Q: What does the starting design look like on its target, a DUF123 domain-containing protein from the Asgard group?

The target sequence is MKGVYALVIQIEQNLTSTIGALGEIGFRKGIWIYVGSAMGAGSTNLENRISRHFGDEKTVHWHIDYLLKTNAIPLRVVWAESDQTAECDLAEEMKKSPLFVAGPRGFGASDCSRGCGTHLFRFAGSDNLERSIQEILSNLGLTPVMTEKDNTVVRNLPN

The 63-residue minibinder starts as SREEEERYAMEEELWALIMQLDEMRAEMRRRGASPELARRYARLERRFKRLKREFHRRFGGRR

Backbone model:
């Protein structure tokens, strides 16, 4: 399917990593959210891109690949099917929200024609992270689904 | 726009190459790296690196 997703990532202690051309970037301990999308078919579809983020020993190319190569732990994903790209819409709504703090400038945002600044955020709220993301997606006219790491289609590579 | 469509198409090709490279590495871990599999991997990796450089040249000078 095609769609948009918010990948929920735990960083258990402050870390620093080289993030491709962004250089050396520091990440505070906490819960981080990466916004991505998939508008491809077959091997590059939504299910496979989400599944890949939970896998090991990946080809390192996207900014998120550098982060997930560290001790950062992907926990779950909130996603929605969409026939139109909504990655920038979701990132803009997260940027506007007081519950989210914008992450490193340029992270995952080279594809954003709106100048979103970043597609990585840190949760600064006290509770209900996943519900907050689901509400944003619902307000964009999408139907959100939450999938835990153990229930991702990690071993399923559709043809 | 044409430029947006070209960027999208190239990103999809990058995604497809990344998925193939990941699968081939997983296969080599399970079955060992035959000379044939290793040569196929090397060809695909060169194609990926060329496309990555072209993408940065055309659409992003900061990757």
């Amino acid at each position: 399917m095609k769609g948009v997703y918010a990948l929920v990532i735990q960083i258990e202690q402050n870390l620093t990593s080289t993030i491709g051309a962004l250089g050396e970037i520091g990440f505070r301990k906490g819960i981080w959210i990466y916004v991505g999308s998939a508008m491809g078919a077959g091997s590059t579809n939504l299910e496979n891109r989400i599944s890949r983020h939970f896998g090991d020993e990946k080809t390192v190319h996207w900014h998120i690949d550098y982060l997930l190569k560290t001790n950062a732990i992907p926990l779950r994903v909130v996603w929605a099917e969409s026939d139109q790209t909504a990655e920038c819409d979701l990132a803009e709504e997260m940027k506007k929200s007081p519950l989210f703090v914008a992450g490193p400038r340029g992270f995952g945002a080279s594809d954003c024609s709106r100048g979103c600044g970043t597609h990585l955020f840190r949760f600064a709220g006290s509770d209900n992270l996943e519900r907050s993301i689901q509400e944003i997606l619902s307000n964009l006219g999408l139907t959100p689904v939450m999938t835990e790491k153990d229930n991702t289609v990690v071993r399923n590579l559709p043809n | 726009s044409r430029e947006e469509e070209e960027r999208y198409a190239m990103e999809e090709e990058l995604w497809a190459l990344i998925m193939q490279l990941d699968e081939m590495r997983a296969e080599m871990r399970r079955r060992g790296a035959s000379p044939e599999l290793a040569r196929r991997y090397a060809r695909l990796e060169r194609r990926f690196k060329r496309l990555k450089r072209e993408f940065h040249r055309r659409f992003g000078g900061r990757r």

A: It has two helices, and the first makes most of the contacts. Binder Trp15 lies against target Thr44, Arg49, Arg52 and Trp62, while binder Glu12 and Asp22 form salt bridges with target Arg49 and Arg52, respectively. The second helix reaches the target's loop at Thr59 and His61. All structures and outcomes here are computed, not measured. Each design is compared with the reference, the best one so far.

Q: Which direction does predicted binding move with D22E+R25A+K52A+F55H?

A: Upward, and this becomes the reference. In the first helix, Glu22 keeps the salt bridge to target Arg52 and adds packing, while Ala25 gives up hydrogen bonds to target Glu57 and Thr59. In the second, Ala52 only grazes target His61, but His55 hydrogen-bonds to it, where phenylalanine had no lasting contact. That polar pairing may help, though no mutation is isolated.

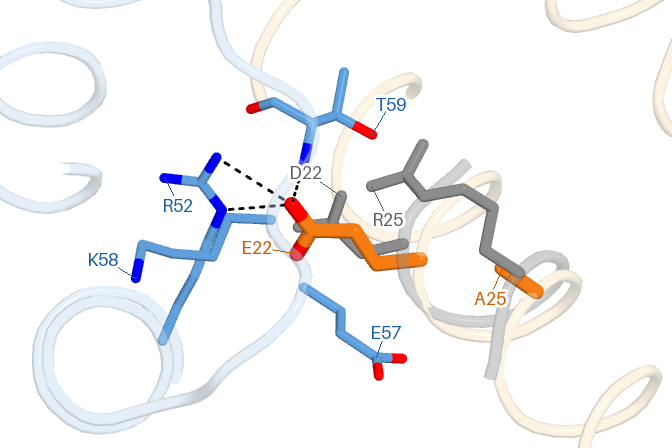
D22E and R25A beside target Arg52, Glu57, Lys58 and Thr59, with old side chains gray, new ones orange and target residues blue. Only one of the repeated predictions is pictured each time, with dashes for its possible hydrogen bonds; the text goes by what most predictions agree on, which may be fewer bonds.

Q: Does W15F+R29Y+R63Y do anything to predicted binding?

A: Yes, it weakens it sharply, leaving no reliable placement. Phenylalanine shrinks the central Trp15, and the tyrosines remove charges that paired with target acids: binder Arg29 with Glu57, and the terminal Arg63 with Glu87 and Asp111. Any of these could matter.

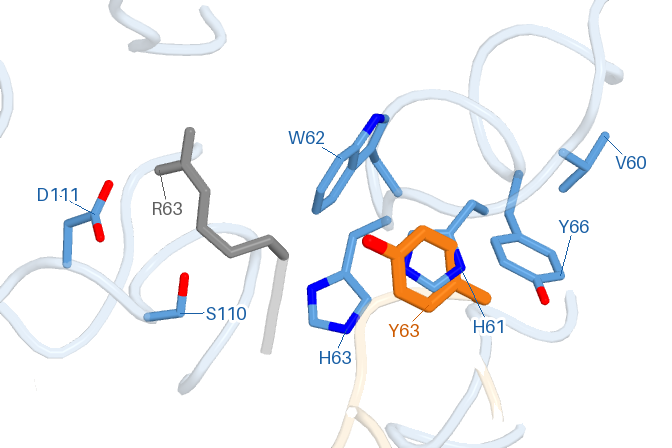
R63Y laid onto the earlier pose, near target Trp62, His63 and Asp111.

Q: Is M19I tolerated without loss of predicted affinity?

A: Yes, it even improves, and the mutation is carried forward. Met19 in the first helix lay across target Ser43, Asn48, Arg49 and Arg52, whereas isoleucine touches only Asn48. Binder Glu22 and Ala25 now meet target Glu57, and binder His55 packs against target His61. The shorter side chain may let the helices settle better.

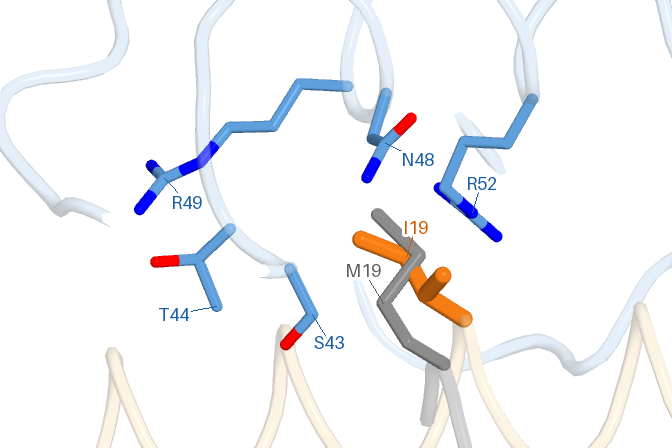
M19I beside target Ser43, Asn48, Arg49 and Arg52.

Q: How would you characterise the predicted outcome of R7K+E11T+R63I?

A: Severely impaired binding. Lys7 touches target Asp111 without arginine's salt bridge. Thr11 hydrogen-bonds to that aspartate but leaves target Trp62. Ile63 rests on target His61, losing the salt bridge to Glu87 and the backbone bond to His63. Lost charge pairing at both ends of the binder plausibly contributes.

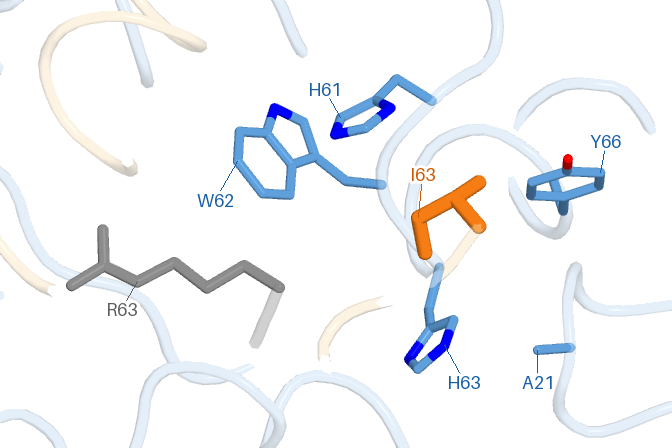
R63I near target His61, Trp62 and His63, with the old binder laid onto the new pose.

Q: Does I18Y+E22S+F48Y+H55F make a better or a worse binder in the model?

A: A much worse one, with no dependable pose. Tyrosine adds bulk where binder Ile18 fitted against target Arg52, Thr59 and Trp62, and Ser22 cannot form a salt bridge with Arg52. In the second helix, Tyr48 adds a hydroxyl near target Thr59 and His61, and Phe55 removes the hydrogen bond to His61. Their effects cannot be separated.

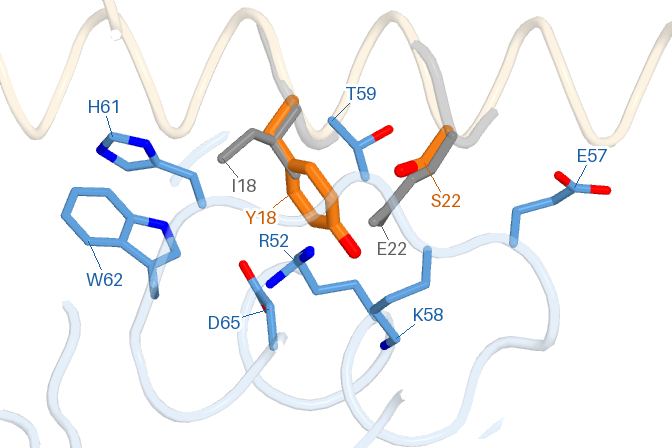
I18Y and E22S laid onto the earlier pose, near target Arg52, Thr59 and Trp62.

Q: Is complex formation predicted to be favoured or disfavoured by W15E?

A: Disfavoured. Glu15 gains a salt bridge to target Arg49 and a hydrogen bond to Trp62, but loses tryptophan's packing on Arg52 and Trp62. Binder Ile19 also leaves target Asn48. A broad ring against the arginines seems worth more here than a complementary charge.

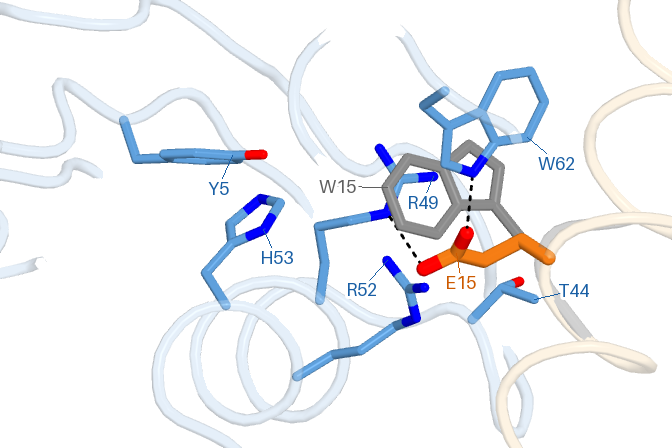
W15E among target Thr44, Arg49, Arg52 and Trp62.

Q: Which way does predicted binding go with Y8F+E11Q+I18Q?

A: Downward, and the binder adopts a different pose. Tyr8 only brushed target Met39 and Gly40, but Phe8 lands on Asn14, Gly26, Phe27 and Arg28. Binder Gln11 has no lasting partner, and Gln18 meets target Arg105 instead of Arg52, Thr59 and Trp62. With the binder displaced, this says little about each side chain's fit at the original site.

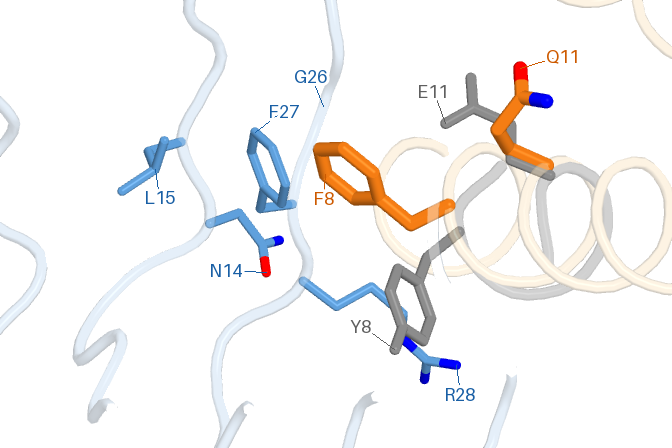
Y8F and E11Q with target Asn14, Phe27 and Arg28, the old binder laid onto the new pose.

Q: Does E11Q+W15E+Q20E have any effect on predicted binding?

A: Yes, it weakens it greatly, and no convincing complex emerges. Binder Glu11 and Trp15 both lay against target Trp62, while Gln20 had no regular partner. The loss exceeds that from W15E alone, suggesting that at least one of the other mutations adds to it.

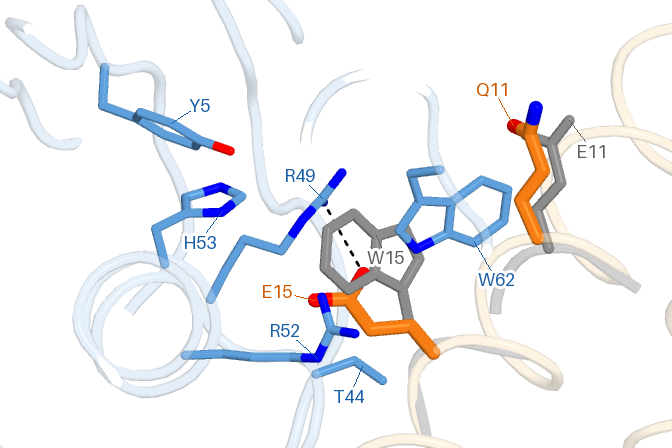
W15E and E11Q with target Arg49, Arg52 and Trp62.

Q: Can the binder take R29F without losing predicted affinity?

A: No, affinity falls. Arg29, late in the first helix, formed a salt bridge with target Glu57, whereas phenylalanine finds no stable contact. Binder Glu22 and Ala25 stop packing on Glu57 too, though Glu22's negative charge sits close to it. The arginine probably secures this acidic edge.

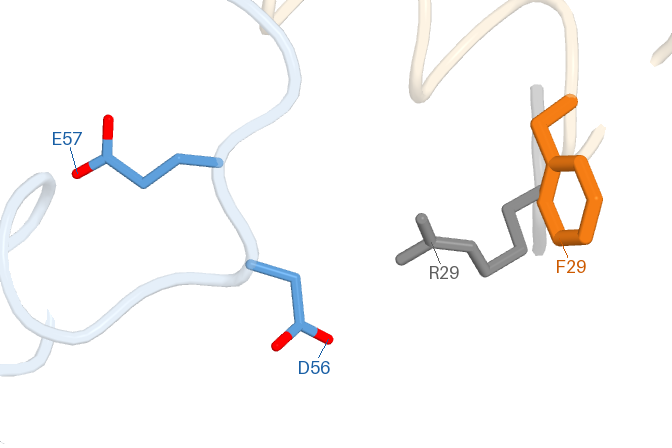
R29F beside target Asp56 and Glu57.

Q: What binding outcome is predicted for Y8W+E12F+L21H?

A: Heavily impaired binding, with the placement uncertain. Binder Tyr8 and Leu21 made only glancing contacts, but Glu12 held target Thr44 by a hydrogen bond and Arg49 by a salt bridge. Phenylalanine can supply neither, making it a likely contributor.

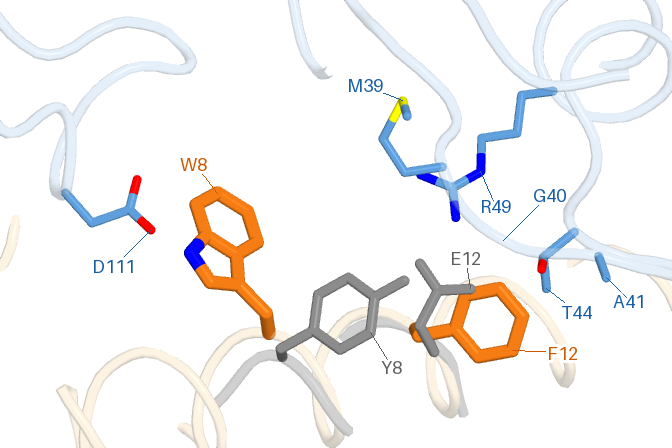
E12F and Y8W laid onto the earlier pose, near target Met39, Thr44 and Arg49.

Q: Is the binder expected to be better or worse with E22I+A26L+R63N?

A: Far worse, and it cannot be placed with confidence. Ile22 removes the acid that paired with target Arg52, Leu26 adds a greasy side chain beside target Glu57, and Asn63 lacks the charge that paired with target Glu87. All look ill-suited to such charged surroundings, though none is isolated.

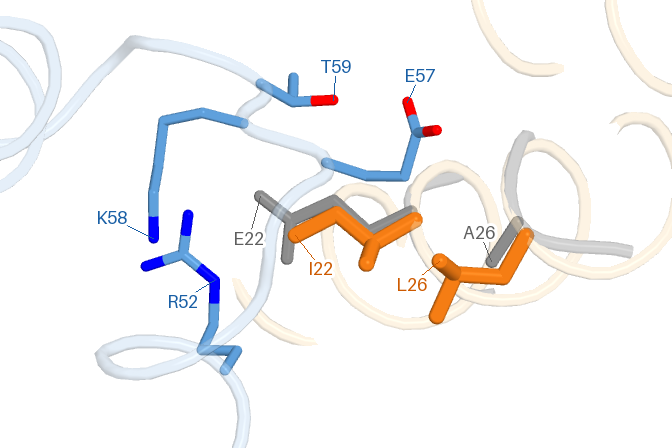
E22I and A26L laid onto the earlier pose, near target Arg52, Glu57 and Thr59.

Q: Does the model favour or disfavour complex formation with E11Q alone?

A: It strongly disfavours it. Binder Glu11 packed on target Trp62 close to the like-charged Asp111. Glutamine replaces that apparent repulsion with a hydrogen bond, but leaves Trp62, and binder Leu14 loses target His61. The lost packing may matter, although the contacts do not explain so large a drop.

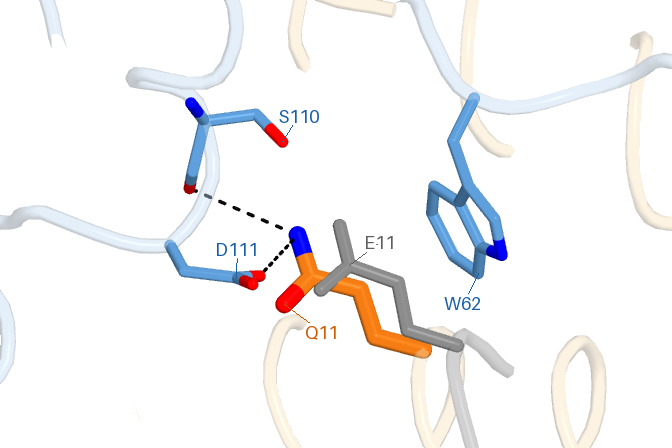
E11Q near target Trp62, Ser110 and Asp111.

Q: In which direction does I18Q+E36A+R62G move predicted binding?

A: Upward, making this the new reference. Where Ile18 only packed, Gln18 stays against target Arg52 and hydrogen-bonds to Thr59, Trp62 and Asp65. Binder position 36 makes no steady contact either way. Gly62 in the tail keeps the backbone bond to target His63 but gives up salt bridges to Glu87 and Asp111. An amide satisfying a polar pocket is an attractive explanation, but it is not isolated, and I18Q also appeared in the displaced design.

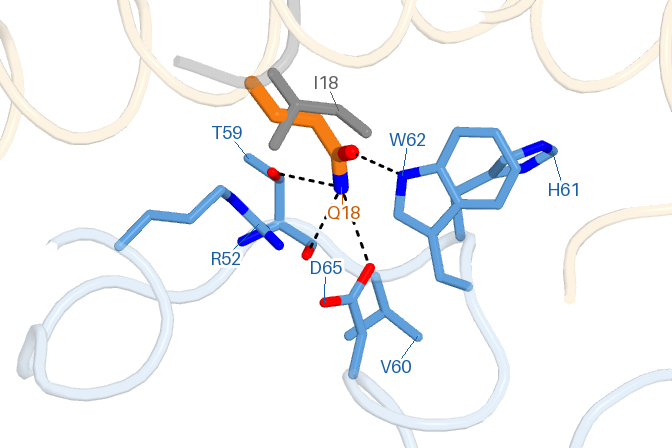
I18Q among target Arg52, Thr59, Trp62 and Asp65.

Q: Does W15M+A16E+Q18K+G62R change predicted binding at all?

A: Yes, it weakens it drastically, with no trustworthy pose. Met15 removes the central ring, Glu16 adds charge near target Ser43 and Thr44, and Arg62 restores the earlier tail. Lys18 cannot both donate and accept hydrogen bonds as glutamine does, and brings a positive charge near target Arg52. The cause remains unresolved.

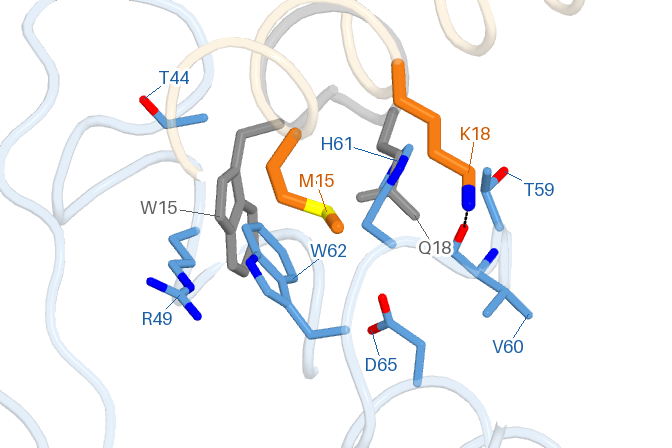
W15M and Q18K with target Arg49, Thr59, Trp62 and Asp65.

Q: Does predicted affinity hold up with L14Y?

A: No, it drops steeply, and the binder has no well-defined position. Leu14 in the first helix nestled against target His61 and Trp62. A longer, rigid ring may simply not fit there.

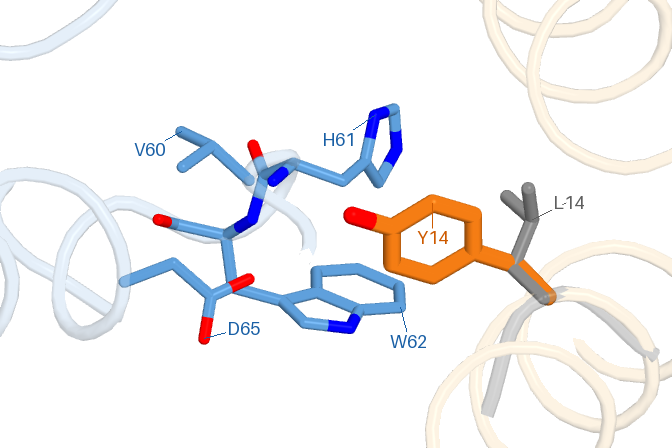
L14Y laid onto the earlier pose, near target His61 and Trp62.

Q: How would you describe the predicted outcome of E12Q?

A: Greatly impaired binding, without a credible pose. Glutamine is about the size of binder Glu12 and could still hydrogen-bond to target Thr44, but cannot form the salt bridge with Arg49. That points to the charge as important.

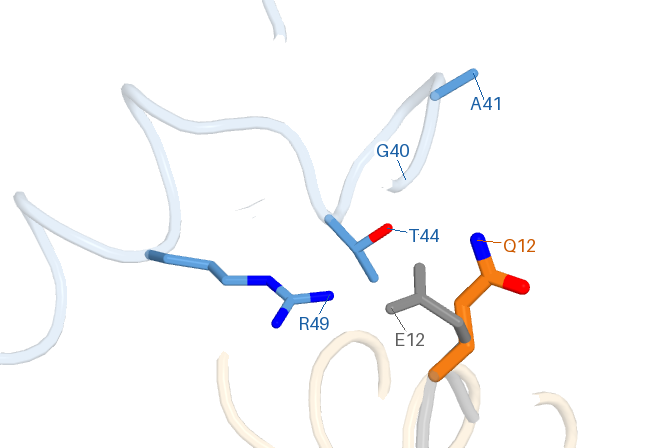
E12Q laid onto the earlier pose, near target Thr44 and Arg49.

Q: Would E12D+A38R+H55F give a better or a worse predicted binder?

A: A far worse one. Asp12 keeps the salt bridge to target Arg49 but trades Thr44 for Gly40 and the backbone of Ala41. Binder position 38 stays clear of the target. Phe55 retains target Trp62 but loses His61, and binder Arg29 loses its salt bridge to target Asp56. Glutamate's reach, histidine's hydrogen bond or both may be needed.

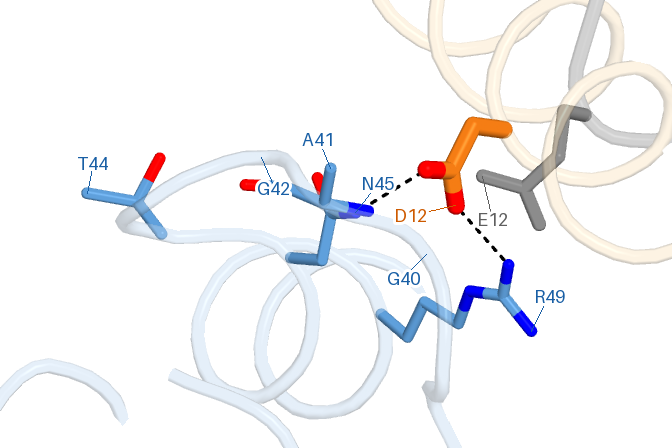
E12D beside target Gly40, Ala41, Thr44 and Arg49.

Q: Which design comes out best overall?

A: The one combining D22E+R25A+K52A+F55H, M19I and I18Q+E36A+R62G. Its modelled interface is confident, and its predicted binding is far better than at the start.

Its sequence is SREEEERYAMEEELWALQIQLEEMAAEMRRRGASPALARRYARLERRFKRLAREHHRRFGGGR

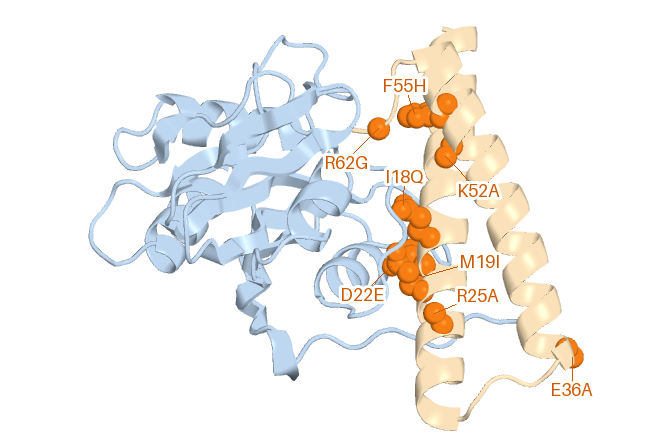
The final complex, with the target pale blue, the binder pale orange and side chains that differ from the start as orange spheres.

Q: So what does this target want from a binder?

A: The predictions favour a first helix that combines close packing with well-placed charges. Single mutations support Trp15 against target Arg49, Arg52 and Trp62, Leu14 against target His61 and Trp62, and the compact Ile19 by target Asn48. They also support Glu12 paired with target Arg49, Arg29 paired with target Glu57, and Glu11 beside target Trp62.

Evidence from combined mutations is less certain. It favours Gln18 in the polar pocket of target Thr59, Trp62 and Asp65, Glu22 facing target Arg52, His55 bonding to target His61, and Arg63 reaching target Glu87 and Asp111.

The predictions argue against enlarging binder Leu14, shrinking Trp15, or neutralising Glu12 or Arg29. They also discourage neutralising Glu11, despite its like-charged neighbour: a new hydrogen bond does not necessarily repay the packing it displaces.